# Designing a minibinder against a Fusibacter hemerythrin-like protein

The target is a hemerythrin-like iron-binding protein from Fusibacter, or possibly one domain of it: MIWDESLAVGNEIIDHQHQQLFSIATQLETLFEAYSETDDNYDEIIRILIKLHLYTMKHFEAEEKILEAVDFPGLAMHKKEHQRFILFLERIKVEAIETDRYQTLLDLLAYVVNWIMSHVKGTDSAYVPYLPCEVKL

The starting binder is: RRSAEAQAAKNALINLIRTIGLSSANTRFVRKVIEIFFDGDDDDDDDDFTPEELVELVRRIVLQ

Co-folded model of the target and the binder:
């Protein structure tokens, strides 16, 4: 996944965090493309999963606060999209990483890439008109 | 980051390993989290999460 400035919503905090998510998604894509049953890739999978979960939790919290501050009328639905992603991550079982690693990676990659693209390109565009041009924290 | 917060979080994860009934997969996972995030590889200054947030996530993953 490659960040492009046309994806920017115009808020420095949100745009930085979106770039972090794209970077994590790229790391996941690279890991999957290099996947081999003979390589010990458990450590990298754990690192990516933990960072993905924590970075998205921090991003969702920050984004939701900004949207609340501007009275974005779609905030409740936006929170539901965030919750759905977190629930997906929480359903990944550690045992599956050891016993069904390829399928676990495939499910993770497919969900994460599709969700980030849909959310950043689609869902987040709905709140752009509500953001001040010079929002600073 | 203050080493006291990091040490408290590491101790919490070590204690989590001692949970009766924790699976071998979950035990290995917690040990790996300690290695990755607390044994000197976590010098990534752009991490926005605290050691406590990491511990809470790990507990959620292994104690559900």
């Amino acid at each position: 996944m490659i960040w492009d400035e046309s994806l920017a919503v115009g808020n420095e905090i949100i745009d930085h965090q979106h770039q972090q998510l794209f970077s994590i998604a790229t790391q996941l894509e690279t890991l999957f493309e290099a996947y081999s049953e003979t390589d010990d890739n458990y450590d990298e999978i754990i690192r990516i999963l933990i960072k993905l979960h924590l970075y998205t939790m921090k991003h969702f919290e920050a984004e939701e606060k900004i949207l609340e501050a501007v009275d974005f009328p779609g905030l409740a639905m936006h929170k539901k999209e965030h919750q759905r992603f977190i629930l997906f991550l929480e359903r990944i079982k550690v045992e599956a990483i050891e016993t069904d690693r390829y399928q676990t990676l495939l499910d993770l990659l497919a969900y994460v890439v599709n969700w980030i693209m849909s959310h950043v390109k689609g869902t987040d565009s709905a709140y752009v008109p509500y953001l001040p041009c010079e929002v600073k924290l | 980051r203050r080493s006291a917060e990091a040490q408290a979080a590491k101790n919490a994860l070590i204690n989590l390993i001692r949970t009766i009934g924790l699976s071998s997969a979950n035990t290995r996972f917690v040990r790996k989290v300690i290695e990755i995030f607390f044994d000197g590889d976590d010098d990534d200054d752009d991490d926005d999460f605290t050691p406590e947030e990491l511990v809470e996530l790990v507990r959620r993953i292994v104690l559900q």

All structures and effects described here are predictions from computation, and none has been measured in the laboratory.

## Helix 2 and the acidic stretch

What does K32→R do in the binder's helix 2? The lysine lies against target Y42 and D43 and forms a salt bridge with D43. The change is predicted to improve binding, and this candidate becomes the parent. Arginine keeps the bridge and the Y42 contact, binder R28 also reaches Y42, and binder E35 no longer sits near the like charge of target D43. The broad, flat guanidinium group may suit a carboxylate beside an aromatic ring better than lysine's amine does.

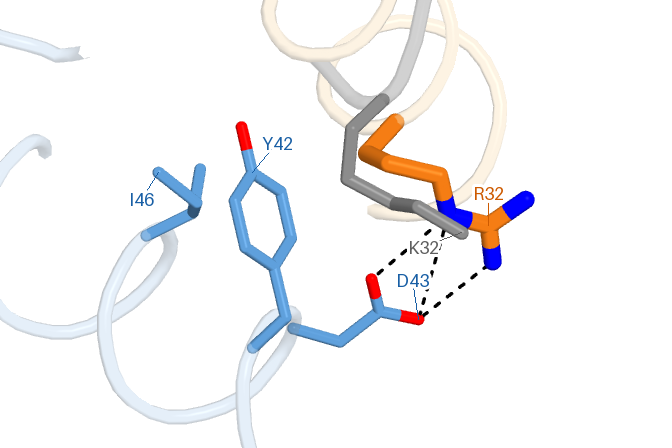
K32→R beside target Y42, D43 and I46, with the old side chain in gray, the new one in orange and target residues in blue. Each close-up shows one of several predicted models, with close polar atoms joined by dashes; a bond that most other predictions lack is treated as absent in the text.

What happens with D46→A in helix 3? This aspartate has no lasting contact with the target. Predicted binding is essentially unchanged, so the parent stays. Alanine makes no contact either, which suggests that this charge contributes little.

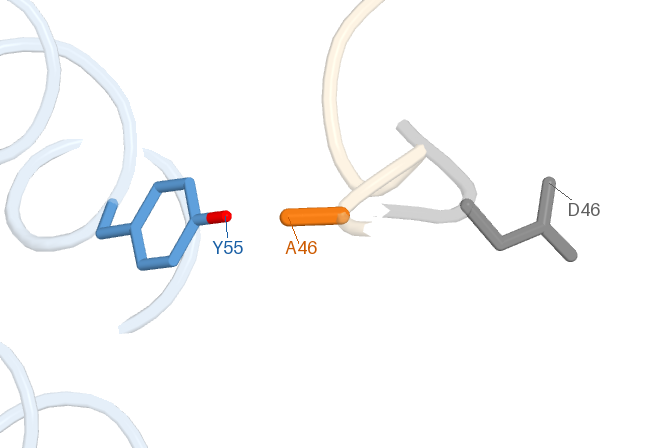
D46→A, with target Y55.

How does D45→M + R60→K compare? Binder D45 forms a salt bridge with target K51, while R60, in helix 4, grazes target M57 and E90. Predicted affinity holds about level, and neither change is kept. Methionine gives up the bridge, lysine only brushes E90, and binder D46 gains a hydrogen bond to target Y55. The bridge may be dispensable, or the new bond may make up for it.

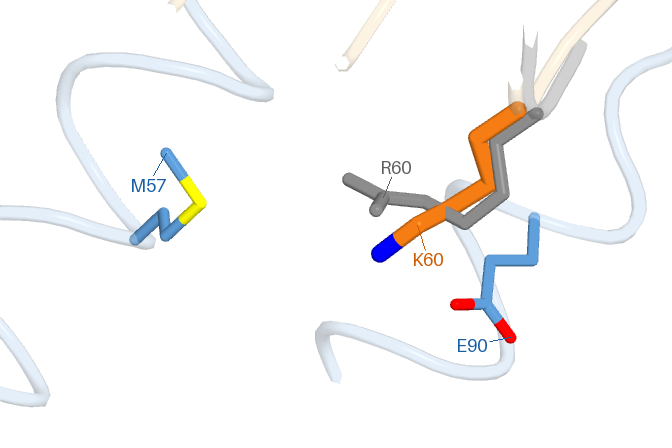
R60→K near target M57 and E90.

And R1→S + F37→Y? R1, at the binder's N-terminus, makes no stable contact, while F37 in helix 2 rests against target R47 and I50. Predicted affinity rises, and both changes pass into the new parent. S1 stays clear of the target, and Y37 retains only the I50 contact. In the binder's loop, D48 now lies against target Y55 with a backbone hydrogen bond, and F49 reaches target I50. Binder F29 loses I50, and the D45 bridge disappears. A better-seated loop could explain the gain, but neither change can be credited alone.

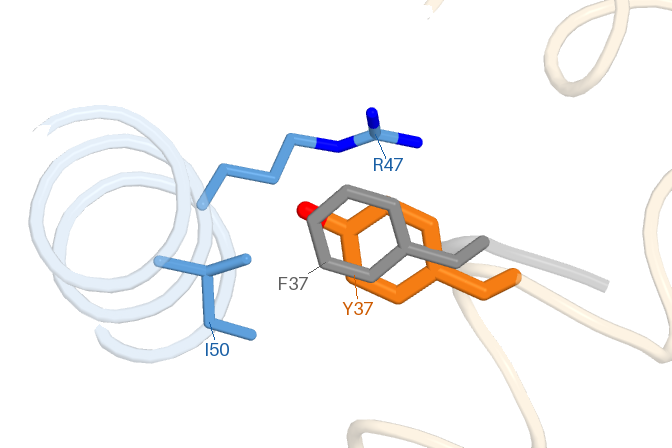
F37→Y beside target R47 and I50.

## Helix 4, the loop and position 32

What comes of L54→N + L57→M in helix 4? Binder L54 touches target I50, and binder L57 nestles against target I50, H53 and L54. The candidate is predicted to bind more weakly and is dropped. N54 only skims the surface, while the methionine trades I50 for target M57. Binder F49 also loses I50, and D48 loses its backbone hydrogen bonds. A polar amide may be a poor match for this hydrophobic patch, though the methionine could equally be responsible.

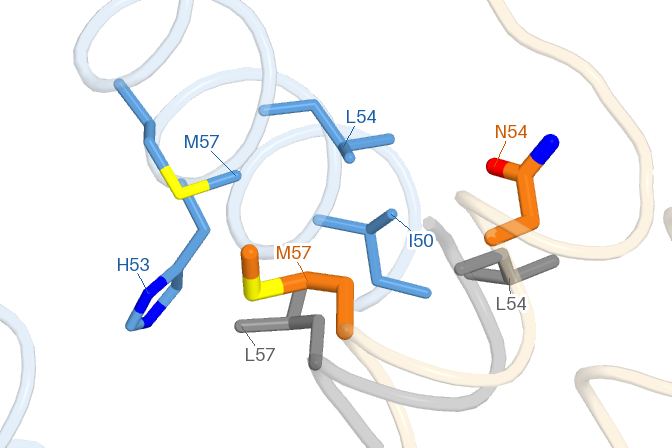
L57→M + L54→N facing target I50, H53, L54 and M57.

How does the binder respond to R32→N + F49→W? R32 contacts target Y42 and pairs with D43, while F49 covers target I50, L54 and Y55. Predicted binding is reduced, and the parent stands. N32 still touches Y42 but offers D43 only a neutral hydrogen bond. W49 adds a contact with target K51, yet binder D48 loses its backbone bonds to target Y55 and K58. The missing charge, a loop displaced by the larger ring, or both may be the cause.

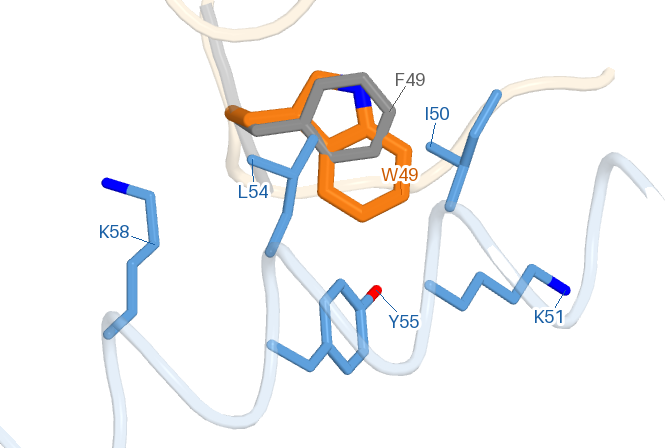
F49→W among target I50, K51, L54, Y55 and K58.

What about D44→P + D47→E? Binder D44, in helix 3, has no regular partner on the target, and D47 in the loop just brushes target Y55. Predicted affinity hardly moves, so the pair is set aside. Neither new residue makes a lasting contact, and binder D48 loses its backbone bond to Y55. These positions seem peripheral enough to tolerate even a proline.

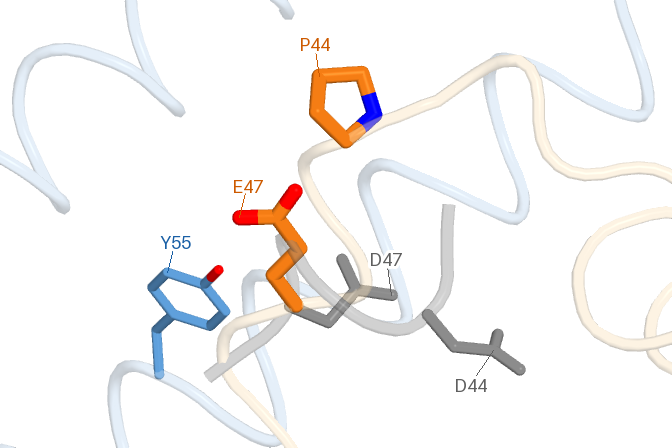
D47→E + D44→P, with target Y55.

What does R32→I do on its own? The arginine lies against target Y42 and bridges to D43. This change is predicted to impair binding and is discarded. Isoleucine touches both residues but cannot form a salt bridge, and binder E35 again sits close to target D43. The likely lesson is that hydrophobic contact cannot replace a positive charge beside this carboxylate.

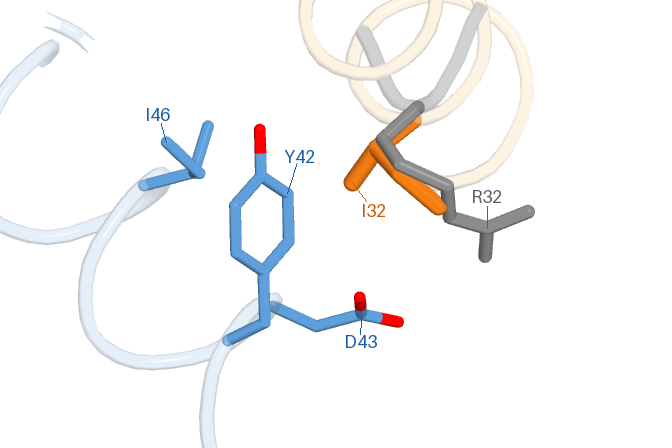
R32→I beside target Y42, D43 and I46.

How does the loop take D48→G? The aspartate hydrogen-bonds to target Q20, lies against Y55 and makes backbone bonds to Y55 and K58. Predicted binding stays much the same, as does the parent. Glycine keeps only the K58 bond, while binder D47 picks up a backbone bond to Y55. The loop may rely more on its main chain than on this side chain.

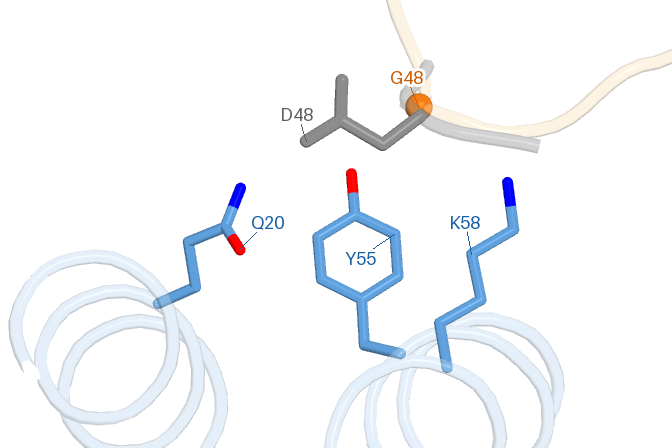
D48→G near target Q20, Y55 and K58.

## Helix 1 and the helices facing the target

What is the effect of Q7→R in helix 1? The glutamine makes no persistent contact with the target. Predicted affinity is about the same, and the change is not kept. Arginine finds no partner either. Elsewhere, binder R60 loses its salt bridge to target E90, a shift that local contacts do not explain.

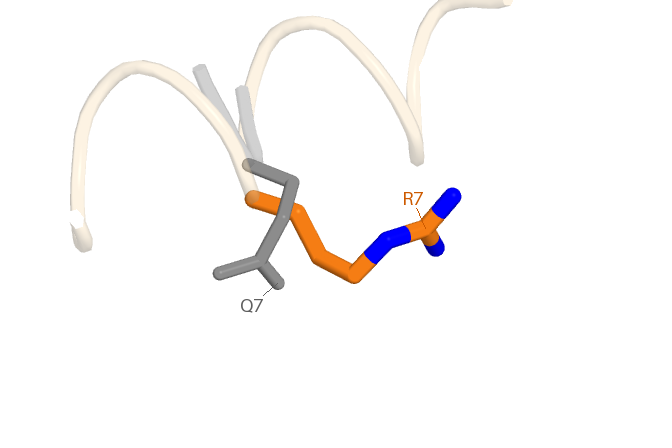
Q7→R, with no target residue close enough to be drawn.

And I61→L, in helix 4? The isoleucine lightly touches target H53 and V94. Predicted binding is unchanged, leaving the parent in place. Leucine grazes only H53, and binder F29 gains a backbone hydrogen bond to target Y42. At the rim of the interface, the side chain's branching probably matters little.

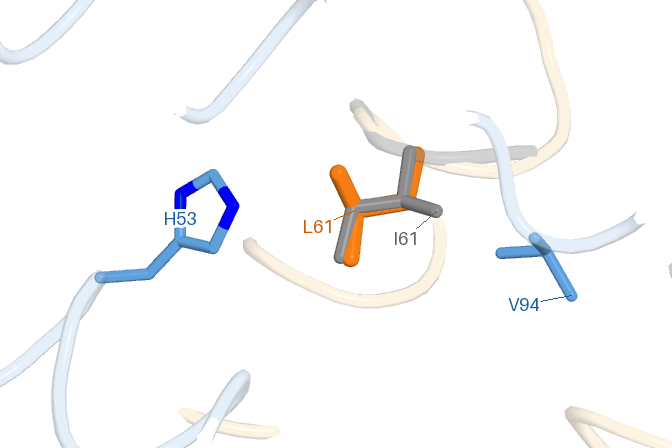
I61→L near target H53 and V94.

How does V33→T + I36→L fare in helix 2? V33 skims target I46 and I50, and I36 sits against target D43, I46 and R47. The candidate is predicted to bind about as tightly as the parent, which is retained. Threonine keeps the light contacts and leucine loses R47, while binder F29 gains target I50 and a backbone bond to Y42. Similar side-chain sizes probably preserve the overall fit.

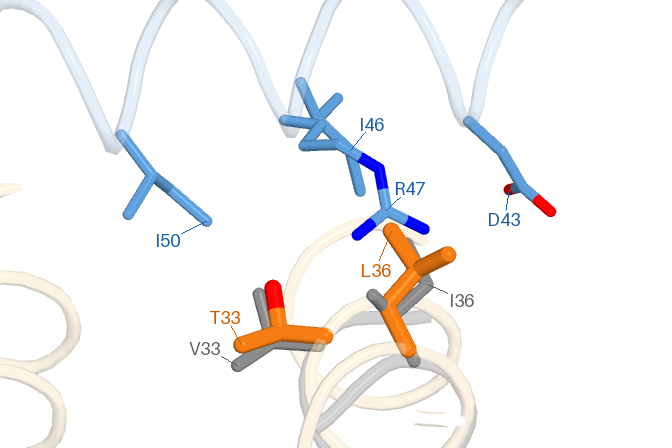
I36→L + V33→T facing target D43, I46, R47 and I50.

What follows from N26→A, also in helix 2? The asparagine only just reaches target V94. Predicted affinity shows no real shift, and the change is left behind. Alanine brushes V94 and E95, so the amide appears unnecessary.

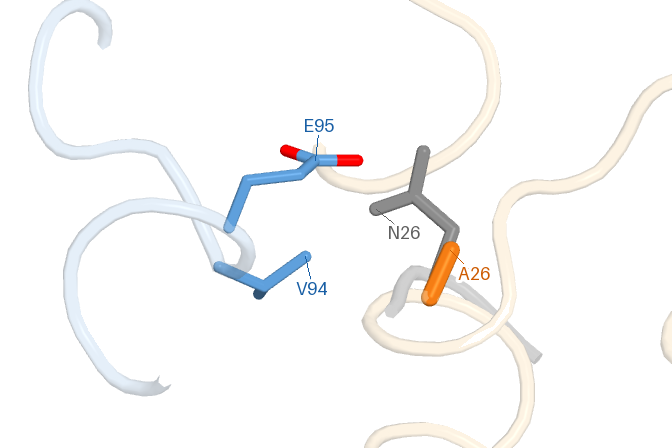
N26→A near target V94 and E95.

What about N26→G + R32→K? N26 grazes target V94, while R32 has its Y42 contact and its bridge to D43. Predicted affinity falls, and the parent is kept. Glycine sits lightly by V94 and E95, lysine preserves the bridge, and binder A25 and F29 even gain contacts, so the contacts do not explain the decline. It agrees with the earlier preference for arginine over lysine, but glycine may also destabilize the helix.

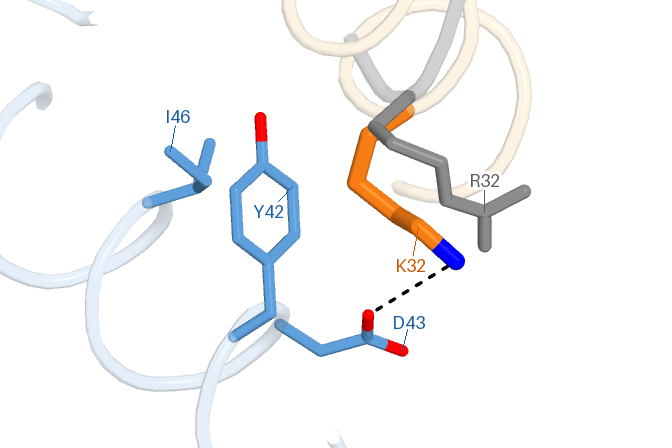
R32→K beside target Y42, D43 and I46.

What does L54→I do in helix 4? This binder leucine rests on target I50. Predicted binding is little changed, so leucine stays. Isoleucine merely brushes target L54, binder F49 gains target K51, and D48 loses its bonds to target Q20 and Y55. Taken with the asparagine candidate, this hints that hydrophobic character matters more here than exact shape.

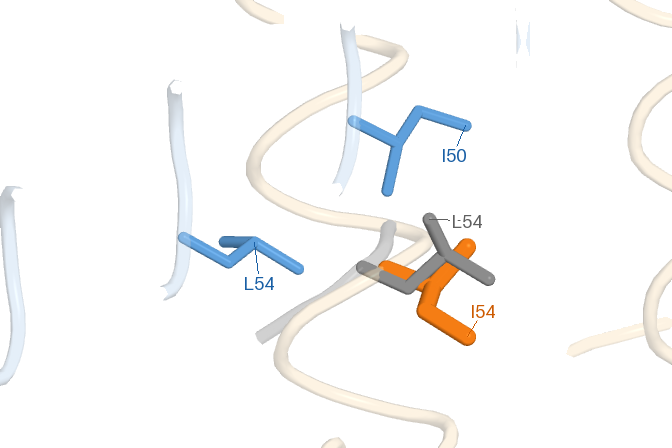
L54→I near target I50 and L54.

How does I36→L behave alone? The isoleucine contacts target D43, I46 and R47. Predicted affinity remains level, and the change is not adopted. Leucine keeps all three contacts, while binder F29 gains target I50 and D47 hydrogen-bonds to target Y55. Either aliphatic side chain seems to fill this site.

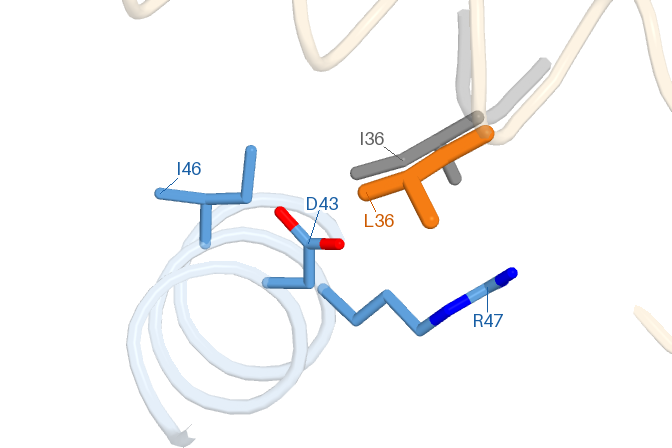
I36→L against target D43, I46 and R47.

## The whole interface

The best design carries R1→S + K32→R + F37→Y. It is predicted to bind far more tightly than the starting binder, with a confidently modelled interface.

Its sequence is: SRSAEAQAAKNALINLIRTIGLSSANTRFVRRVIEIYFDGDDDDDDDDFTPEELVELVRRIVLQ

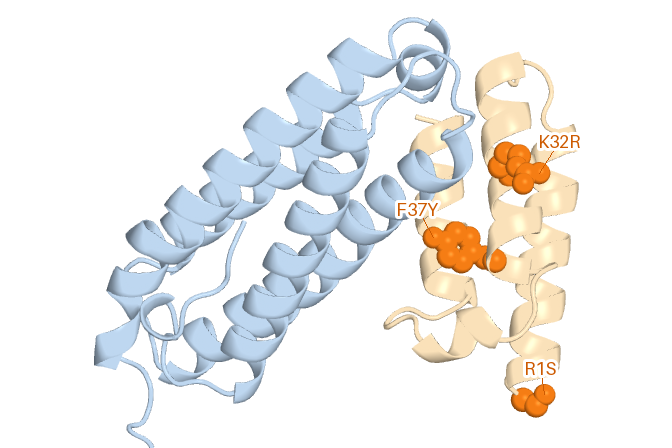
The final complex, with the target in pale blue, the binder in pale orange and the side chains that differ from the start as orange spheres.

The predictions favor a binder that covers target I46, I50, L54, Y55 and V94 with hydrophobic side chains. Binder F29, I36, Y37, F49, L54 and L57 do this job. Leucine and isoleucine are interchangeable at binder positions 36 and 54, and tyrosine at 37 is favored together with serine at 1.

Around that patch, the clearest preference is for arginine at binder position 32, beside target Y42 and D43. Binder R28 pairs with target E98 and A25 lies against V94 and E95, although neither was varied. Binder R60 pairs with target E90, but that bridge appears expendable. The loop bonds to target Y55 and K58 through its backbone and tolerates glycine at 48.

The predictions argue against giving up R32, whether for a neutral residue or for lysine. They also disfavor N54 together with M57 in the binder. W49 and G26 call for caution, though each appears only alongside the loss of R32. The changes tried at binder positions 7, 44 to 47 and 61 offer no predicted gain.